# Designing a minibinder against dihydrofolate reductase

How does a small protein hold a surface where acidic side chains lie among greasy ones? Carboxylates and exposed backbone need polar partners to replace the water they lose, while hydrophobic groups need a close fit. This site on dihydrofolate reductase from Pseudomonadota, formed mostly by helices and loops, poses both problems at once.

The target sequence: MELAIIVARAKNGVIGVNNTLPWHLPEDLKHFKNTTLGCPIIMGRNTWVSLGRPLPGRRNIVVSRNPEFKAEGAETFTSLEDAIDACSGVEKAFIIGGAQIYDEALMYVDKLIITEVDIEIDGDAFFPDVDDMLWEEVSREEHHNGTLAYAFVTYTSKL

The starting binder, 71 residues long: MSELEKEKIELAENVLKGREIEESIEKLAEILKETGDFFGVLKVAVKQKRKHGGFKNFRKLYDALVEVANQ

In silico complex, binder last:
Amino acid sequence: MELAIIVARAKNGVIGVNNTLPWHLPEDLKHFKNTTLGCPIIMGRNTWVSLGRPLPGRRNIVVSRNPEFKAEGAETFTSLEDAIDACSGVEKAFIIGGAQIYDEALMYVDKLIITEVDIEIDGDAFFPDVDDMLWEEVSREEHHNGTLAYAFVTYTSKL
Amino acid sequence: MSELEKEKIELAENVLKGREIEESIEKLAEILKETGDFFGVLKVAVKQKRKHGGFKNFRKLYDALVEVANQ
Repeated sequence: MELAIIVARAKNGVIGVNNTLPWHLPEDLKHFKNTTLGCPIIMGRNTWVSLGRPLPGRRNIVVSRNPEFKAEGAETFTSLEDAIDACSGVEKAFIIGGAQIYDEALMYVDKLIITEVDIEIDGDAFFPDVDDMLWEEVSREEHHNGTLAYAFVTYTSKL
Repeated sequence: MSELEKEKIELAENVLKGREIEESIEKLAEILKETGDFFGVLKVAVKQKRKHGGFKNFRKLYDALVEVANQ
């Protein structure tokens, strides 16, 4: 199974403000859907709440330390490790956030699929800088939609 | 393949498959201590993780290796 993080971040590493995306980039929403459709998606409780409903066409998996947490239309686990192990037998699975789940997942994933949005913005949730000793950039597709410059960047684990 | 490399593979496989977990982690930590090769041991563990899963046991192994590397 190939396990990947998929994330969009600003130049200064911001991925969210008050559990929302601080930019409007429909091209990234399309990229996210095209990349994850048909695959399990693993997220924290706050990301699940922000979505407001299960994403269609994908196995929705929510990690919460509260064993009483219930997510209608999703599977729940009390640890990231249990959530990943529950995906055994699939070809691909994606970690979709938030910041705490990304931080835990970095030691487990084989790929980073990063949308780099060419802005700097104040925020309260961050994705760390990619360590060149651990990660190799294998593709970069640069785009502009008339308002924002952005790039779809893929890294693979050097491990 | 060297005898040391075969030993690392077998020990890492044991950990990730849930066999002799504590003993195998201890032996892998000893190999790290003797060789000083953190990334060499970690690469073997990651390869076994990709093959077998066992992410809870991988976390235990990773933490033990980091502790040795920080000594």

The binder meets the target with helix 3, helix 4 and the loop between them. All structures and outcomes here are computed, and none has been checked by experiment. Each mutant is made from the best design so far and compared with it, and only improvements are carried forward.

## K49->L

Is K49->L a neutral change as far as binding goes?

Prediction: No, it is detrimental. K49, on binder helix 3, hydrogen-bonds to the backbone of target Y108. A leucine side chain cannot do that, which may explain the loss, but the mutant cannot be placed reliably enough to read its contacts. K49 stays.

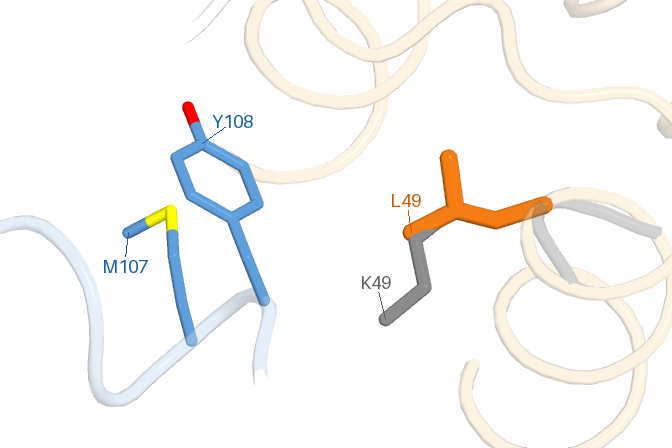
K49->L is overlaid on the earlier pose near target M107 and Y108, with the old side chain gray, the new one orange and target residues blue. Throughout, dashed lines are the polar contacts of just the one model drawn; the description keeps to bonds found in a majority of the models.

## R50->K

Were the binder to carry R50->K, how would it fare against the target?

Prediction: Likely worse than the best design so far. From helix 3, R50 forms a salt bridge with target D110 and a hydrogen bond to the backbone of target L159. Lysine keeps only the salt bridge, suggesting that charge alone cannot replace arginine's longer, branched tip.

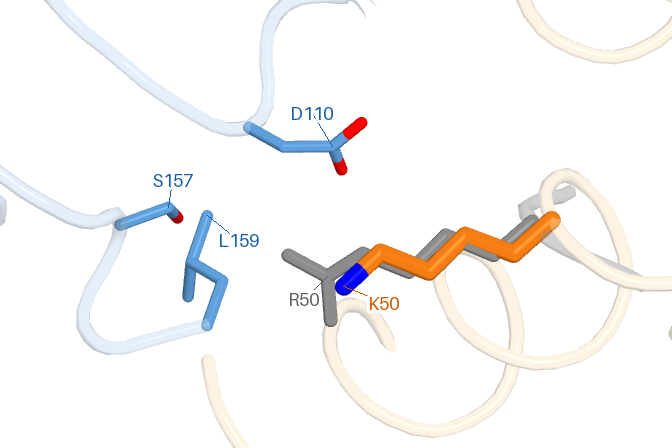
R50->K is shown with target D110, S157 and L159.

## V68->A

Is V68->A something we would regret ordering?

Prediction: Not really; modelled binding is about the same. Neither valine nor alanine makes lasting contact with the target from this spot on helix 4, so there is probably little at stake. V68 stays.

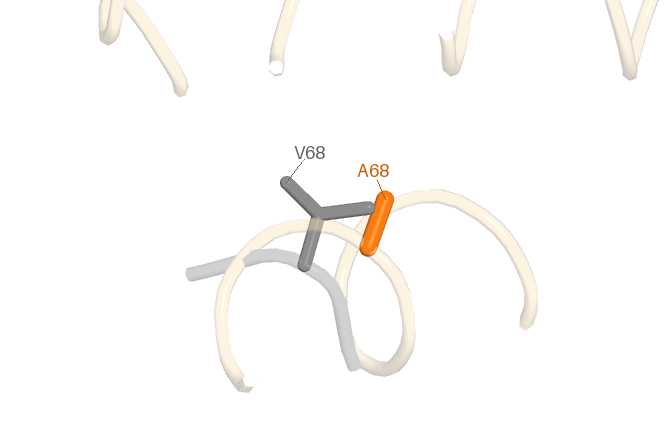
V68->A is shown with no target residue near enough to draw.

## F55->Y

Would you expect F55->Y to loosen the binder's hold?

Prediction: No, it tightens the predicted hold. At the start of helix 4, both rings rest against target E81, I84, D85 and Y108. With tyrosine, the residue's own backbone also hydrogen-bonds to target D85, and binder R50 settles against target D110. The added hydroxyl has no evident partner, so the benefit may come from a small shift in seating. Y55 is carried forward.

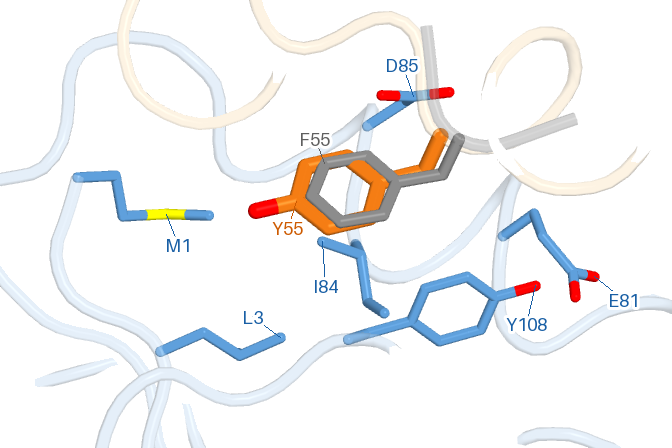
F55->Y is shown with target M1, L3, E81, I84, D85 and Y108.

## K49->R

Can we order K49->R without worrying about losing binding?

Prediction: Yes, binding should hold steady. Arginine keeps the hydrogen bond to the backbone of target Y108, leans on that residue and also bonds to the backbone of target M107. Binder K56, meanwhile, loses touch with target E81. Either positively charged donor seems to serve, and K49 stays.

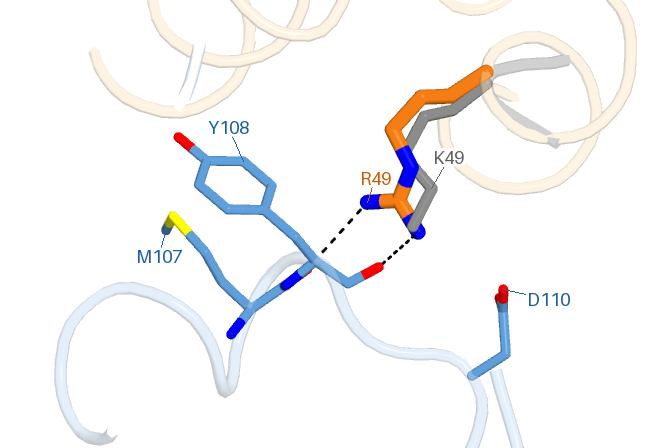
K49->R is shown with target M107, Y108 and D110.

## R50->N

Does R50->N give the target a stronger partner than the best design so far?

Prediction: No, a weaker one. Asparagine hydrogen-bonds to target D110, but gives up arginine's salt bridge and packing there, along with the bond to the backbone of target L159. It is uncharged and probably too short to span both partners.

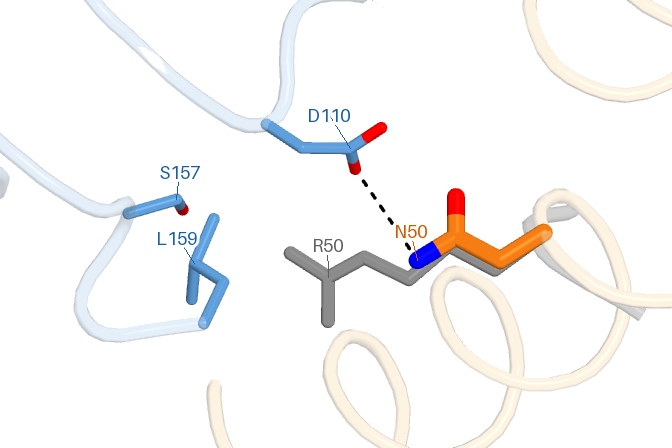
R50->N is shown with target D110, S157 and L159.

## F58->Q

Is F58->Q neutral for binding?

Prediction: No, it is severely detrimental. F58, on binder helix 4, lies against target Y108. The glutamine mutant has no dependable modelled position, so we can only infer that trading a broad ring for a polar amide removes important hydrophobic support.

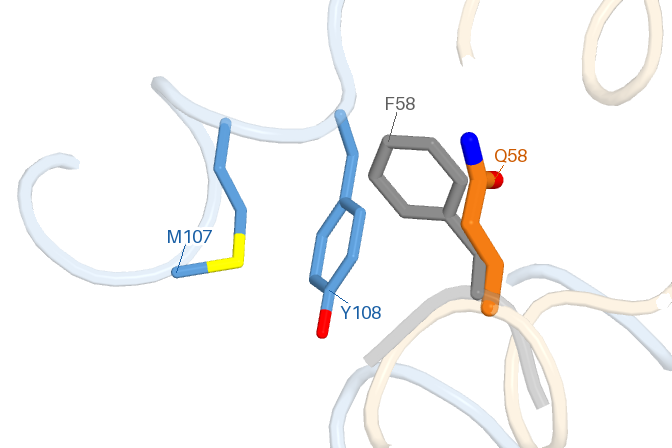
F58->Q is overlaid on the earlier pose near target M107 and Y108.

## K43->Y

How would a binder carrying K43->Y compare with the best design so far?

Prediction: Likely worse. K43, on binder helix 3, rests against target L159, and tyrosine does too. A ring might seem a natural neighbour for leucine, yet it does not help, and the contacts leave the decline unexplained.

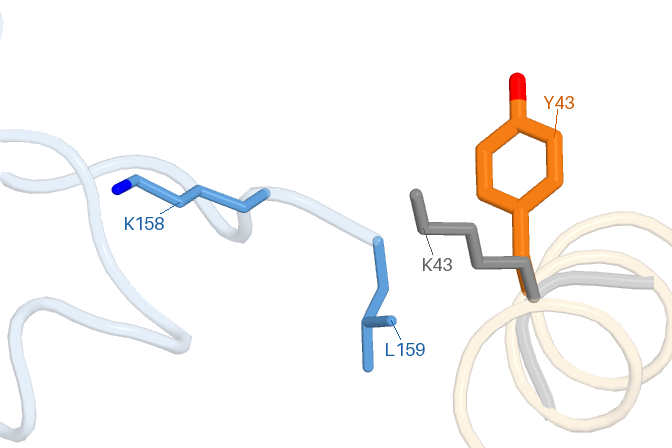
K43->Y is shown with target K158 and L159.

## K56->R

Would we regret ordering K56->R, as far as binding goes?

Prediction: Not really; expected binding is essentially unchanged. At this helix 4 position, arginine preserves lysine's salt bridge with target D82 but loses its packing against target E81 and D82. The charge pairing may be what counts. K56 stays.

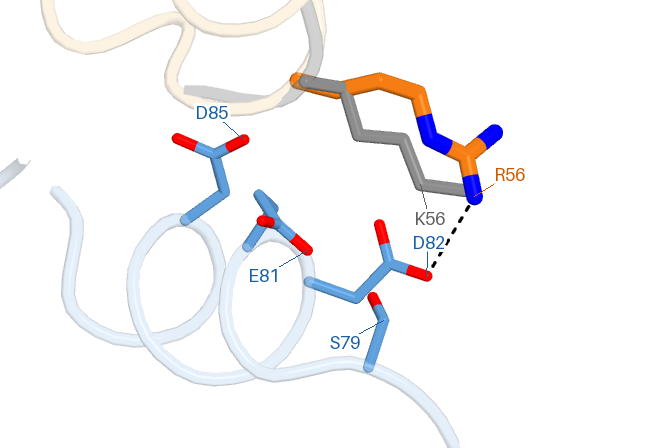
K56->R is shown with target S79, E81, D82 and D85.

## R50->H

Should we expect R50->H to loosen the binder's grip?

Prediction: Yes, the modelled grip loosens greatly. Histidine manages only a hydrogen bond to target D110, without arginine's salt bridge, packing or link to the backbone of target L159. Being short and mostly uncharged probably hurts, though the contacts do not show why the penalty exceeds asparagine's.

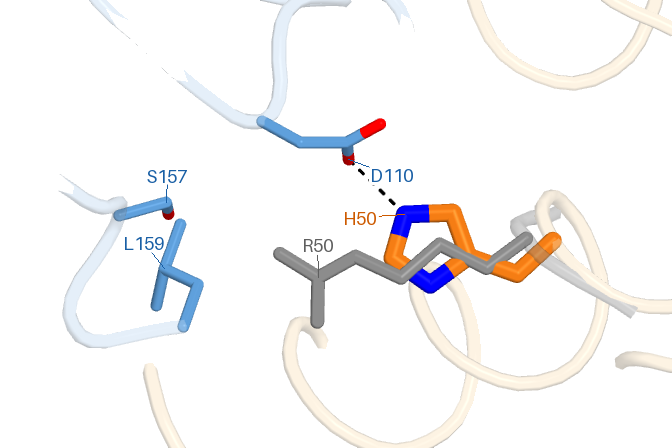
R50->H is shown with target D110, S157 and L159.

## F39->W

Can we order F39->W without fear of weaker binding?

Prediction: Yes, binding should stay level. F39, on binder helix 3, only grazes target M133, L134 and L159, while tryptophan sits more fully against the last two. Binder K56 gains a bond from its backbone to target D85 but loses contact with target E81. With no net benefit, F39 stays.

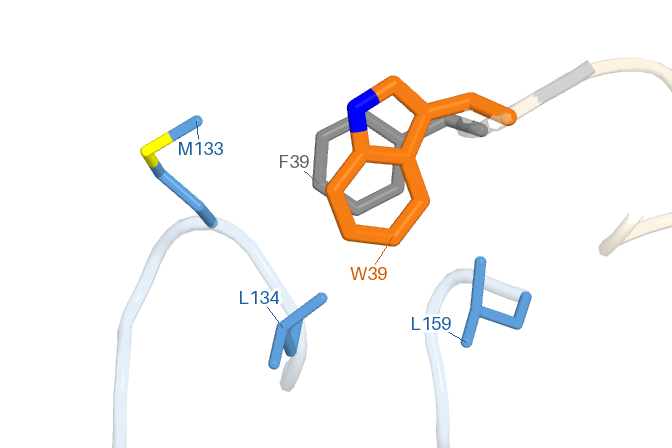
F39->W is shown with target M133, L134 and L159.

## K49->M

Would K49->M make the binder a stronger partner for the target?

Prediction: No, a weaker one. Methionine touches target Y108 but loses lysine's hydrogen bond to its backbone. Binder R50 gains a bond to target S157, yet the backbones of binder G54 and Y55 release target D85, and binder R59 leaves target M107. Alongside the leucine and arginine results, this suggests that a charged donor here helps seat the wider interface.

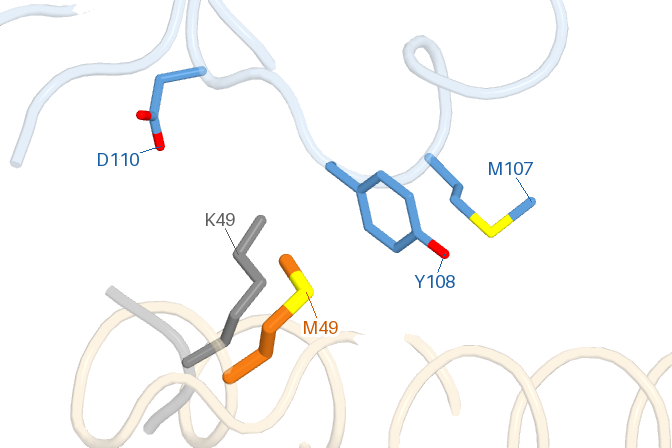
K49->M is shown with target M107, Y108 and D110.

## K43->F

Does K43->F count as a neutral change for binding?

Prediction: No, it is detrimental. Phenylalanine still meets target L159, but binder L42 no longer does. Binder K56 also trades contact with target E81 for a bond from its backbone to target D85. Both rings tried at position 43 do worse, perhaps because a slender, flexible chain fits here more easily.

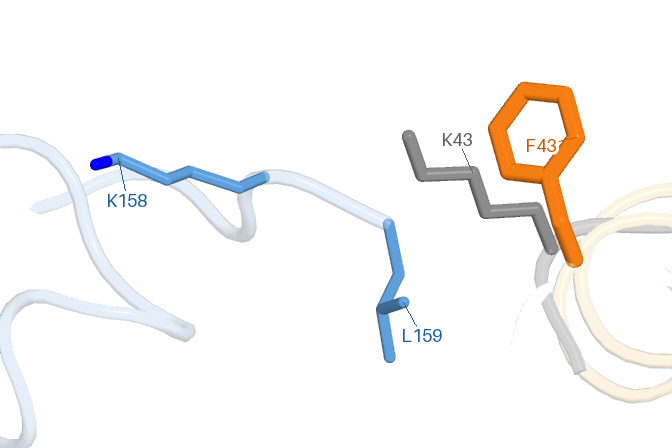
K43->F is shown with target K158 and L159.

## F39->M

Were the binder to carry F39->M, how would it fare?

Prediction: Likely on par with the best design so far. Methionine lies against target L159, which phenylalanine only brushes, and the backbone of binder K56 gains a bond to target D85. Position 39 appears tolerant of different large hydrophobic side chains. F39 stays.

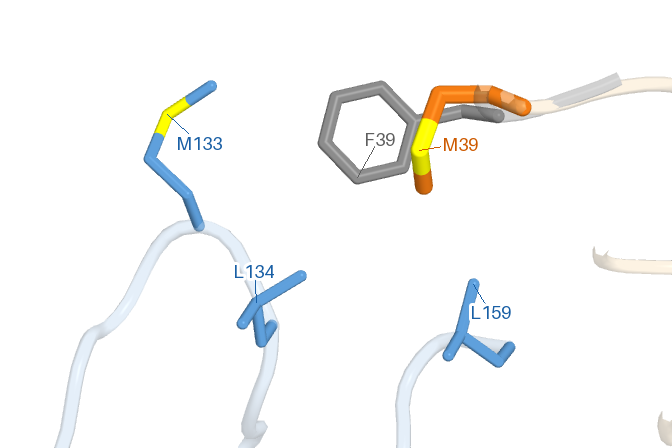
F39->M is shown with target M133, L134 and L159.

## F58->L

Is F58->L a mutation we would regret ordering?

Prediction: Probably; computed binding gets much worse. Leucine still touches target Y108, and binder K49 gains contact with that residue and a salt bridge to target D110. However, binder L42, V46 and R50 all let go of target L159. Since glutamine also fares badly, the ring's size and shape may position the binder in a way that greasiness alone cannot.

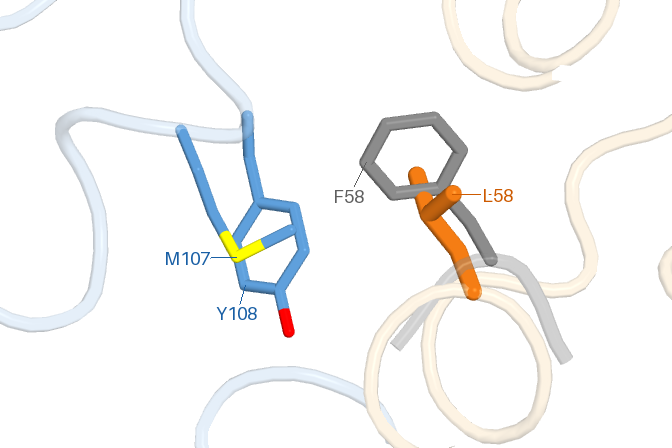
F58->L is shown with target M107 and Y108.

## R59->T

Would you expect R59->T to loosen the hold on the target?

Prediction: Yes, and by a large margin. From helix 4, R59 forms a salt bridge with target E81 and lies along target M107 and Y108. Threonine substitutes hydrogen bonds to target E81 and Y108, which apparently cannot make up for the lost charge and length.

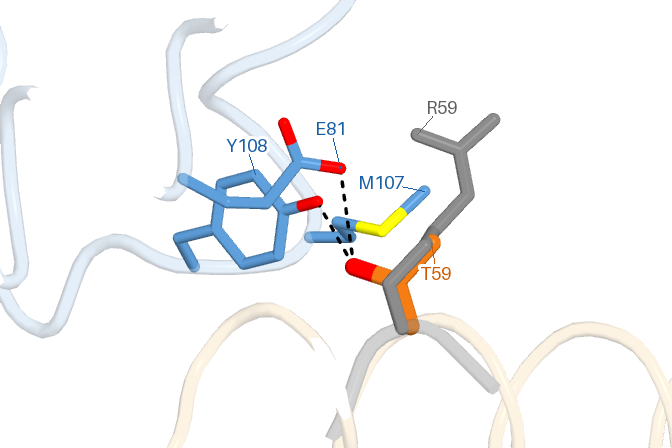
R59->T is shown with target E81, M107 and Y108.

## V46->Y

Can we order V46->Y without worrying about losing binding?

Prediction: Yes, binding should improve. V46, on binder helix 3, contacts only target L159. Tyrosine keeps that contact, extends to target M107 and hydrogen-bonds to its backbone, while binder K49 gains a salt bridge with target D110. A ring with a polar tip plausibly suits this mix of greasy side chains and accessible backbone. Y46 is carried forward alongside Y55.

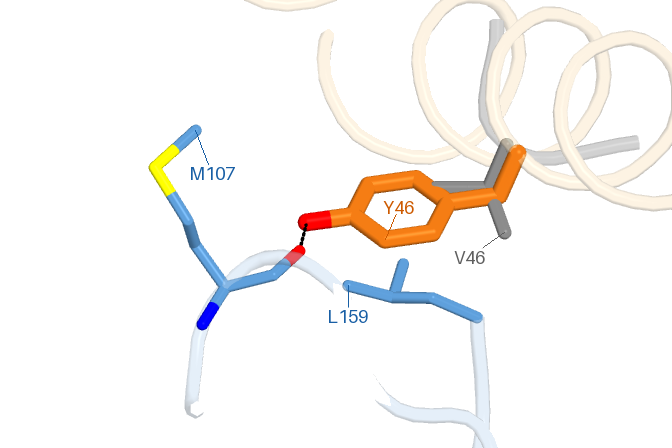
V46->Y is shown with target M107 and L159.

## Y46->F

Does Y46->F give the target a stronger partner than the best design so far?

Prediction: No, a weaker one. Phenylalanine still rests on target M107 and L159, and binder F39 gains contact with target L134, but the hydrogen bond to the M107 backbone disappears. Because only the hydroxyl is removed, that bond likely contributes to tyrosine's advantage. Y46 stays.

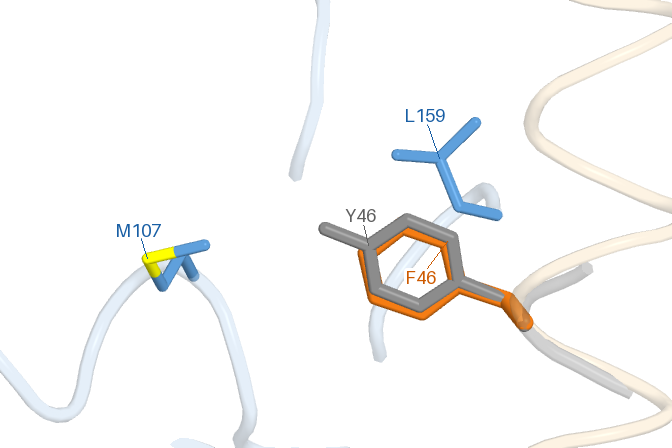
Y46->F is shown with target M107 and L159.

## R59->Y

Is R59->Y a neutral change as far as binding goes?

Prediction: No, it is strongly detrimental. Tyrosine cannot reproduce arginine's salt bridge with target E81, and the mutant's placement is too uncertain to describe new contacts. As with threonine, the missing positive charge is a plausible cause. R59 stays.

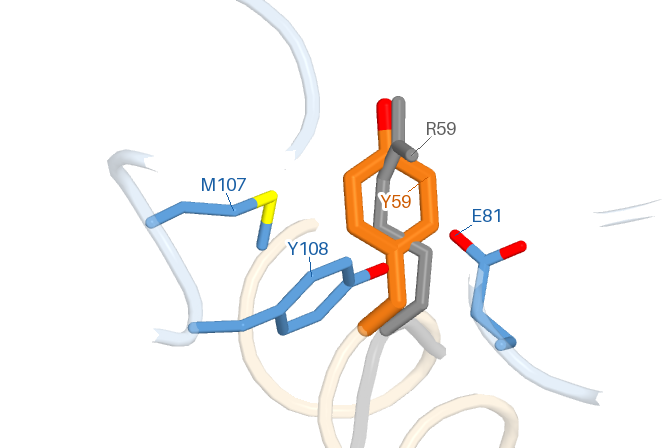
R59->Y is overlaid on the earlier pose near target E81, M107 and Y108.

## V46->Y/F55->Y

The best design overall carries V46->Y/F55->Y. It is predicted to bind far better than the starting design, and its interface is modelled with confidence.

Its sequence: MSELEKEKIELAENVLKGREIEESIEKLAEILKETGDFFGVLKVAYKQKRKHGGYKNFRKLYDALVEVANQ

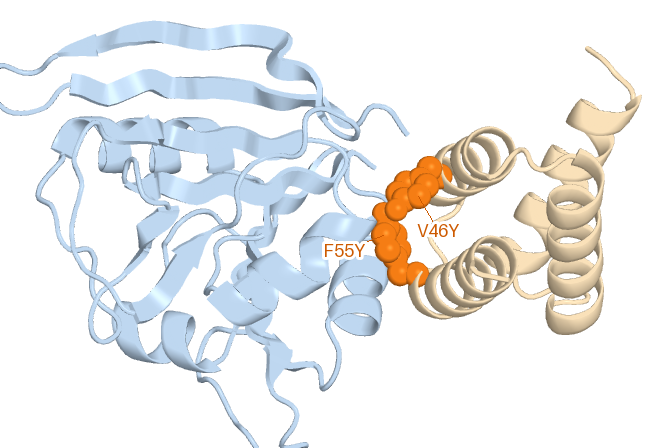
The whole final complex shows the target in pale blue and the binder in pale orange, with the V46->Y/F55->Y side chains as orange spheres.

## What does this target want from a binder?

The predictions favor well-placed aromatic side chains around target M107 and Y108. Binder position 58 prefers phenylalanine, which contacts both in the final design. Position 46 prefers tyrosine, which spans target M107 and L159 and bonds to the M107 backbone. Tyrosine is also favored at 55, lying against target E81, I84, D85 and Y108 while its backbone and that of binder G54 engage D85. Binder L42 and Y62 add hydrophobic contact, though neither is tested by mutation.

Around these rings, the predictions favor long, positively charged side chains. Arginine at binder position 50 links target D110 to the backbone of target L159, and arginine at 59 pairs with target E81. Either lysine or arginine serves at 49, facing the backbone of target Y108, and at 56, facing target D82. Binder positions 39 and 68 tolerate the substitutions tried.

The predictions argue against aromatic rings at binder position 43, purely hydrophobic chains at 49, removing the hydroxyl at 46 and giving up the ring at 58. They also disfavor every replacement tried for the arginines at 50 and 59, including, at 50, one as similar as lysine.